# Designing a minibinder against TcyC

The target is the bacterial L-cystine import ATP-binding protein TcyC.

Target sequence: MTVIENIMEGQVTVLKRSKEEAREKGLKLLQKVGLLEKKDQYPCELSGGQQQRVAIARAMAMEPEVLLFDEPTSALDPELAAEVLKVMKDLSKEGMTMVVVTHKMSFARDAAHKVVFMENGSIVEVGTPDQVFENTGNERLKKFLSIIDD

Starting binder: ERPRRIYVPYLGPDGRITEVPARREDDVLFIDFERDGEPREIRIDPDGDVVVRRIPRDPDSRDYERFVRRLRRRPRRRVRLREGSIVALLR

A model of the two together, with the target as the first chain:
């Protein structure tokens, strides 16, 4: 299936939308993720960053209440990761709530509105990026941040 | 009353999408997922408090029952989660 067909599939089969409505919504989502020109390509022809943005558009087409990401840029080089992160920030500004599991401090510092820092499955610190990264009184977190700066 | 099932896509690092079990119970959102072979639950309160914890694998134990009941308690510190927020869970 082409990129646009992948984005349409769940809308037609699960949400029971007409093909015409599913395509219209899919094209708008591809424009939001910066991939409108790729609508007729196959996913295997895309870079890893482009494939990730298609996945975001496909998930968004189902109108979820929350998106859950697990290390969304860990397999991408920095330039491709930045493109995915920009899309995520833009969608957040449009009202999409996201929960992102990551070890990348740069993402949490730059993109998150709320940071939950965990160690060994326990919550160590909760707050805004400023509270966690700039103004933490937690010595364990301070040491961790000095070691793992990406 | 029955928890409402809701759709939560899980987007992994390889670009694959799966659906993870999720429910809304008393305006609290519960999302179940697996990390490193361990089941975990994310709880998001209406006022934006977030709790993440490991789910004990013995559903018949009192420890499991107590763990589930503690999921209903609100965290002491609260940061209000607004619509369109990005919540980072750092490990």

All structures and effects described here are predicted rather than measured, and real binding may differ.

## 1. V20W/R35W

Tryptophans replace the binder's loop residue Val20 and Arg35 on strand 4. Neither has definite contacts, since the starting design, our first reference, docks unreliably. Taken alone, this mutant is predicted to bind about as tightly as the reference. The added aromatic surface settles no pose, and both edits are dropped.

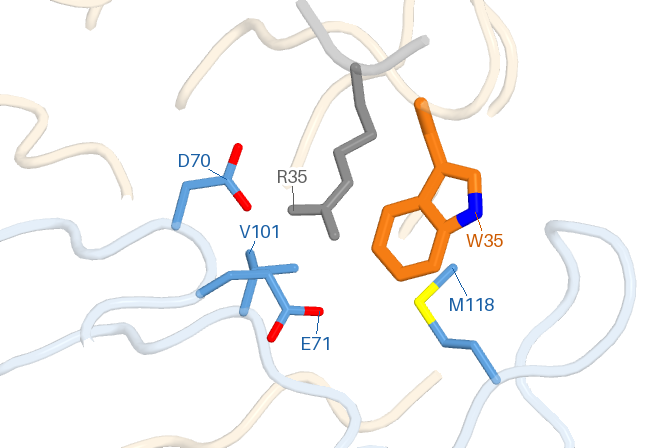
R35W, with the old side chain gray, the new one orange, and target Asp70, Glu71, Val101 and Met118 blue. Each close-up shows one of several predicted models, with close polar atoms joined by dashes; the description keeps to bonds found in a majority of the models.

## 2. Y10I/R24K/D49N

These edits remove a ring on strand 1, exchange basic residues on strand 3 and neutralize an acid on strand 6, all without established partners. Binding-wise, the mutant is predicted to be essentially unchanged. Its placement remains too uncertain to interpret, and the reference stays.

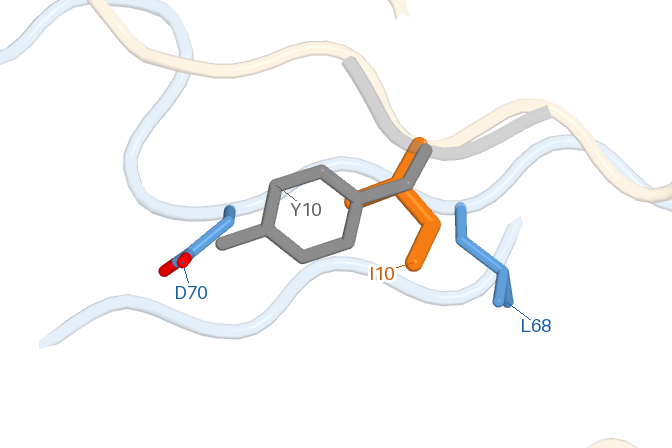
Y10I beside target Leu68 and Asp70.

## 3. R40Y

Next comes Arg40 on binder strand 5, also without a defined contact. With tyrosine there, the result is a tighter predicted binder than the reference. A pose emerges in which Tyr40 lies against target Met118 and Gly121. A flat ring probably suits this uncharged patch better than a flexible cation. R40Y is carried forward.

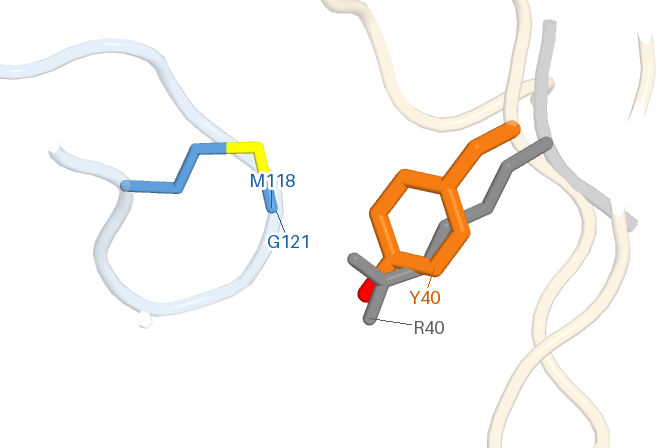
R40Y beside target Met118 and Gly121.

## 4. E83G/A88S

Binder loop residue Glu83 touches target Gly95. Ala88, on strand 7, touches target Ala108 and shares backbone hydrogen bonds with Lys114 and Val116. Set against the reference, the mutant's computed binding is indistinguishable. Gly83 only grazes the target, while Ser88 retains Ala108 and Val116 as partners, suggesting that another small residue fits here. Neither edit is kept.

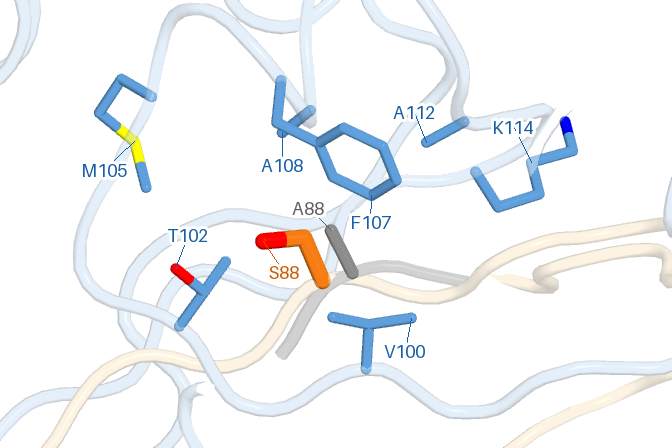
A88S among target residues including Val100, Ala108 and Lys114.

## 5. L81K

Leu81 occupies a binder loop and has no lasting target contact. The binder with L81K is a far stronger predicted hit than the reference. Lys81 also lacks a steady partner, so its contacts do not explain the gain. Elsewhere, binder Tyr7, Val8 and Tyr10 engage target Glu65, Leu68 and Phe69 respectively, while hydrogen bonds to target Gln52 and Asp70 disappear. This becomes the reference.

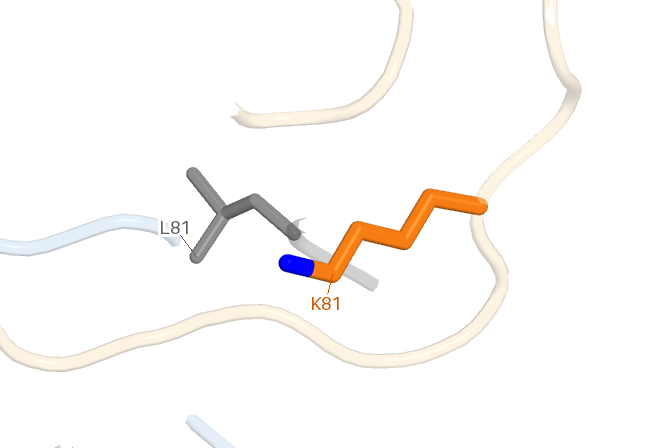
L81K, with the old binder overlaid on the new pose and no target residue near enough to draw.

## 6. L89H

On binder strand 7, Leu89 rests against target Val99, Val101 and Val116, and pairs its backbone with Val100 and Thr102. Once L89H is introduced, the binder is expected to become weaker. The pose shifts, His89 makes only glancing contacts, and binder residues 84 and 85 lose backbone bonds to the target. Polar histidine likely suits the valine cluster poorly. Leucine stays.

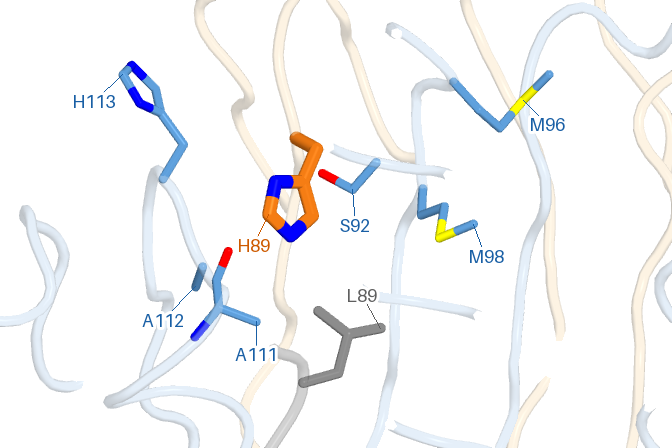
L89H near target Met98, Ala112 and His113, with the old binder overlaid on the new pose.

## 7. A22G/S85L

Binder Ala22, on strand 3, has no steady partner. Ser85, on strand 7, touches target His113 and pairs with the backbone of Met96 and Met98. Taken together, these edits may well tighten binding, according to the prediction.

The binder repositions, with Leu85 against target Val101 and Met118 and backbone-bonded to the latter. Binder Ile31 and Val52 gain packing against target Val66 and Met118 respectively. Gly22 remains unengaged, so hydrophobic burial at 85 is the likelier cause, though neither edit is isolated. Both are carried forward.

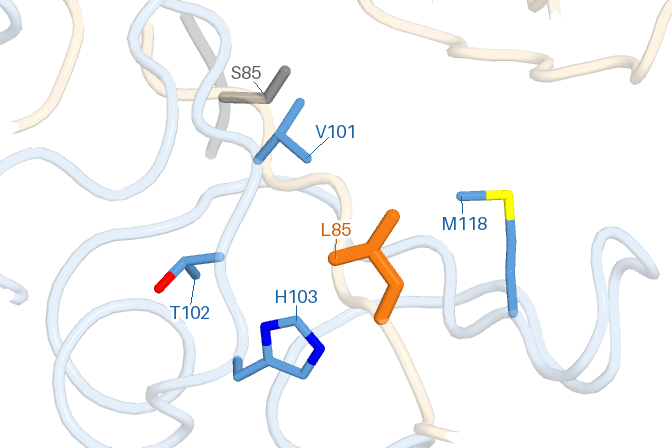
S85L near target Val101 and Met118, with the old binder overlaid on the new pose.

## 8. L29W

Leu29, on binder strand 4, leans on target Val66. In modelled binding, the mutant is about unchanged. Trp29 instead hydrogen-bonds to target Glu65 and contacts both it and Thr97, apparently an even exchange. The reference stands.

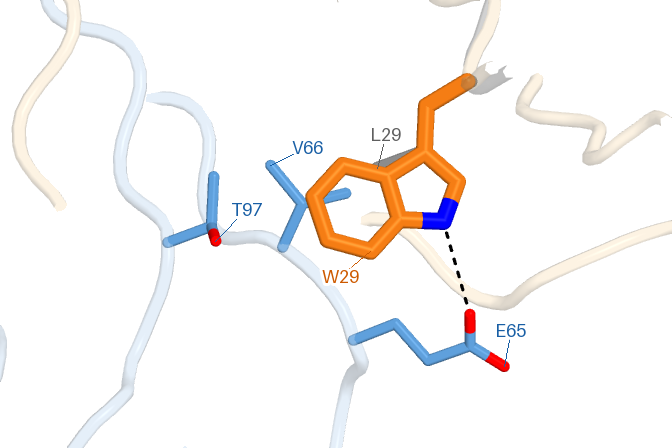
L29W beside target Glu65, Val66 and Thr97.

## 9. L85Y/I86F/V87L

These strand 7 residues pair with the backbone of target Met118, Thr102 and Val116 respectively. Leu85 also touches target Val101 and Met118, while Ile86 touches Thr102, Met105 and Phe133. With all three enlarged, the result is a tighter predicted binder.

The backbone bonds persist, Tyr85 keeps the same partners, and Leu87 adds target Val99. Phe86 reaches a broad, mostly hydrophobic pocket including target Met105, Val115, Phe117, Phe133, Leu141, Phe144 and Ile148. Filling it plausibly helps, but the gain belongs to the trio, which enters the reference.

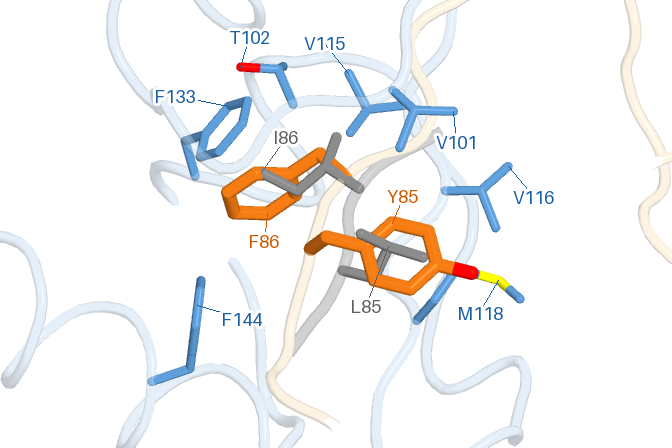
I86F and L85Y among target residues including Val101, Met118, Phe133 and Phe144.

## 10. R82L/F86L/A88E

Binder loop residue Arg82 hydrogen-bonds to the backbone of target Asn120. Phe86 fills the pocket, and Ala88 touches target Ala108 while pairing with Val100. Set against the reference, the mutant's predicted binding is far inferior. Leu82 disengages, and Leu86 and Glu88 merely brush the target. An underfilled pocket, a charge in a tight site and the lost loop bond could all contribute. The edits are discarded.

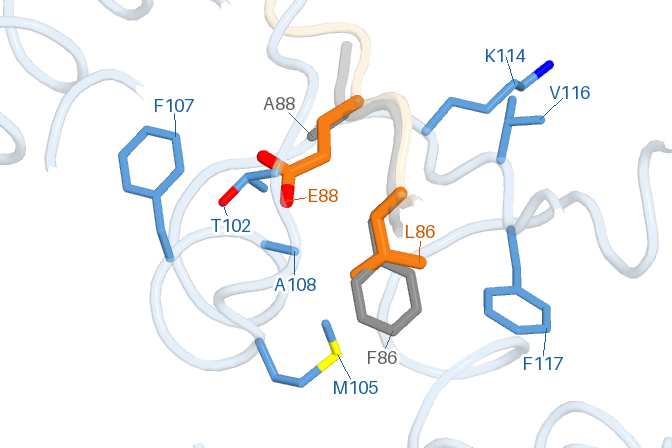
F86L and A88E near target Met105, Phe107, Ala108 and Phe117.

## 11. L11Y

On binder strand 1, Leu11 contacts target Ala55, Ile56, Ala59 and Phe69, and pairs with the backbone of Leu68 and Asp70. The binder with L11Y is a comparable predicted hit. Tyr11 preserves the pairing, trading the alanines for target Pro72 and a hydrogen bond to Gln52. This site seems to have room for a ring without rewarding it, and leucine stays.

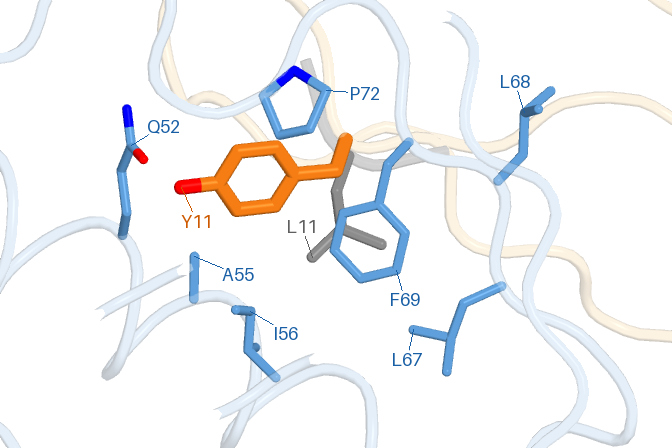
L11Y near target Gln52, Ile56, Phe69 and Pro72.

## 12. A88K

Binder Ala88 sets its methyl group against target Ala108. Once lysine is introduced, the binder is predicted to become weaker. Lys88 keeps the pairing with target Val100 and adds hydrogen bonds to the backbone of Phe107 and Asp110, but binder Tyr40 loses target Gly121, and binder Arg35 loses target Val101. Accommodating the long, charged chain may unsettle the wider interface. Alanine stays.

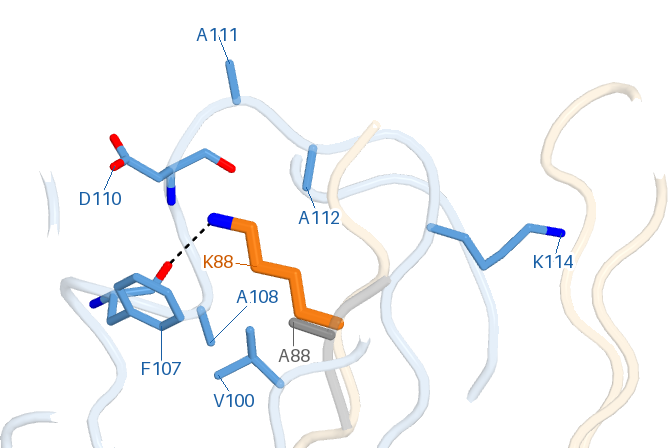
A88K near target Val100, Phe107, Ala108 and Asp110.

## 13. R35M

Binder Arg35 forms salt bridges with target Asp70 and Glu71 and lies against Val101. Taken alone, R35M is expected to bind about as tightly as the reference. Met35 keeps only the Val101 contact, while binder Arg82 takes up a bridge to Asp70. The original bridges may contribute little or be compensated. The edit is not kept.

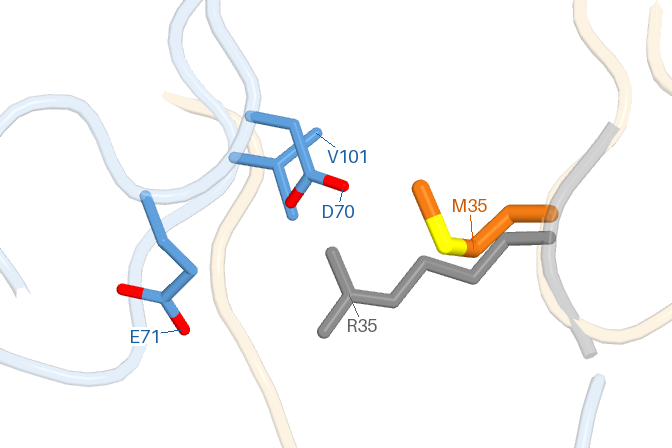
R35M beside target Asp70, Glu71 and Val101.

## 14. P9L/I42A/F86I

Binder Pro9, on strand 1, touches target Ala59, Pro64 and Leu67. Ile42, on strand 5, grazes target Val99, and Phe86 occupies the pocket. Binding-wise, the mutant is predicted to be severely impaired.

Leu9 stays engaged and Ala42 has no steady partner. Ile86 falls short of target Leu141, Phe144 and Ile148, again suggesting that pocket filling matters. However, binder Leu11 and Ile17 also lose some helix contacts, and any of the edits may contribute. None is kept.

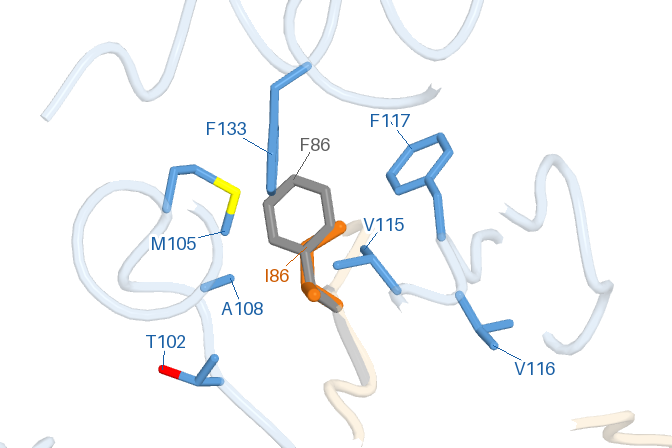
F86I near target Met105, Val115, Phe117 and Phe133.

## 15. L11A/R82K/A88K

Binder Leu11 meets the target helix around Ile56, Arg82 meets the Asn120 loop, and Ala88 meets Ala108. Compared with the reference, the mutant's computed binding is inferior. Ala11 keeps its backbone bonds but loses the helix, Lys82 only skims the loop, and Lys88 again bonds to target Phe107. Because A88K is unfavorable alone, the cost of the other edits is uncertain. The reference stands.

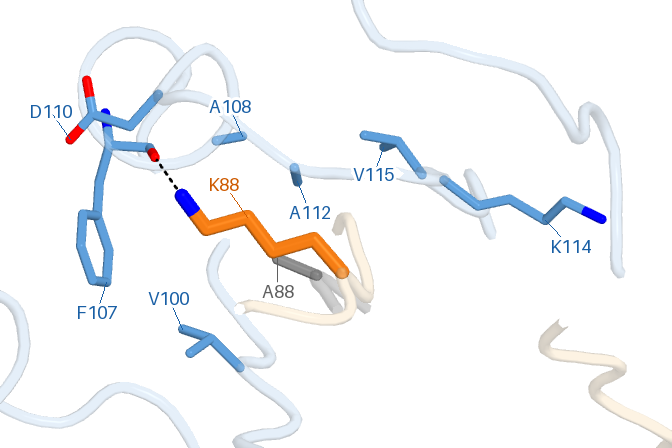
A88K near target Val100, Phe107, Ala108 and Ala112.

## 16. Y7N/R35P/R54F

Binder loop residue Tyr7 touches target Met62, Arg35 bridges to target Asp70 and Glu71, and Arg54, on strand 6, grazes target Gly121 and Ile123. With these edits introduced, predicted binding weakens. Asn7 disengages, and Pro35 and Phe54 make only marginal contact. Since methionine is tolerated at 35, strand distortion by proline or lost Tyr7 packing seems a likelier cause than the missing salt bridges. The edits are dropped.

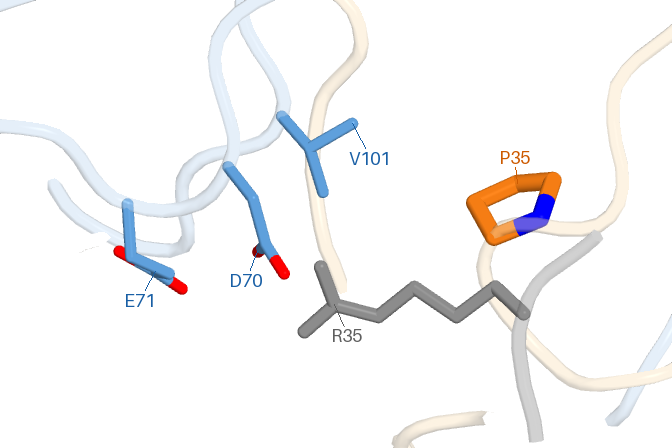
R35P beside target Asp70, Glu71 and Val101.

## What TcyC wants from a binder

The best design is mutant 9, which differs from the start by A22G/R40Y/L81K/S85Y/I86F/V87L. It has a confidently modelled interface and far better predicted binding.

Final binder: ERPRRIYVPYLGPDGRITEVPGRREDDVLFIDFERDGEPYEIRIDPDGDVVVRRIPRDPDSRDYERFVRRLRRRPRRRVRKREGYFLALLR

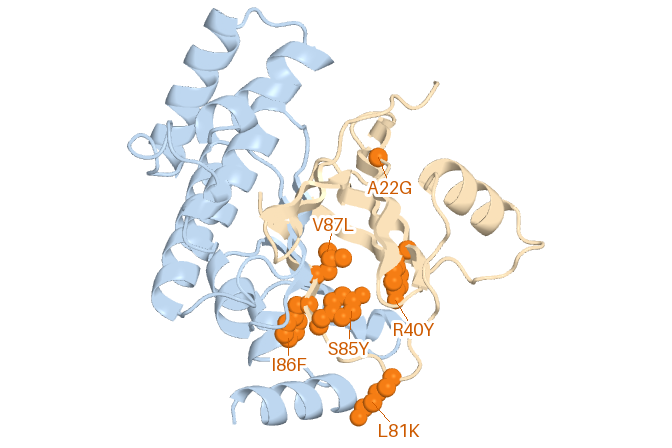
The final complex, with the target pale blue, the binder pale orange and side chains that differ from the start as orange spheres.

The predictions favor backbone pairing reinforced by hydrophobic side chains. Binder strand 1 pairs with target Leu68 and Asp70, with leucine or tyrosine at 11 reaching the neighboring helix. Strand 7 pairs with both target segments Met98–Thr102 and His113–Met118. Its favored combination is Tyr85, Phe86 and Leu87, with the pocket-filling ring at 86 probably central, although never tested alone. Binder position 88 is best kept small, tyrosine at 40 suits the target's Met118–Gly121 patch, and Lys81 helps without steady contact.

The predictions argue against long, charged residues at 88 and, in the earlier pose, histidine at 89. Combined edits also caution against smaller side chains at 86 and proline at 35. Extra hydrogen bonds from positions 11, 29 or 88 come with lost packing and bring no predicted gain.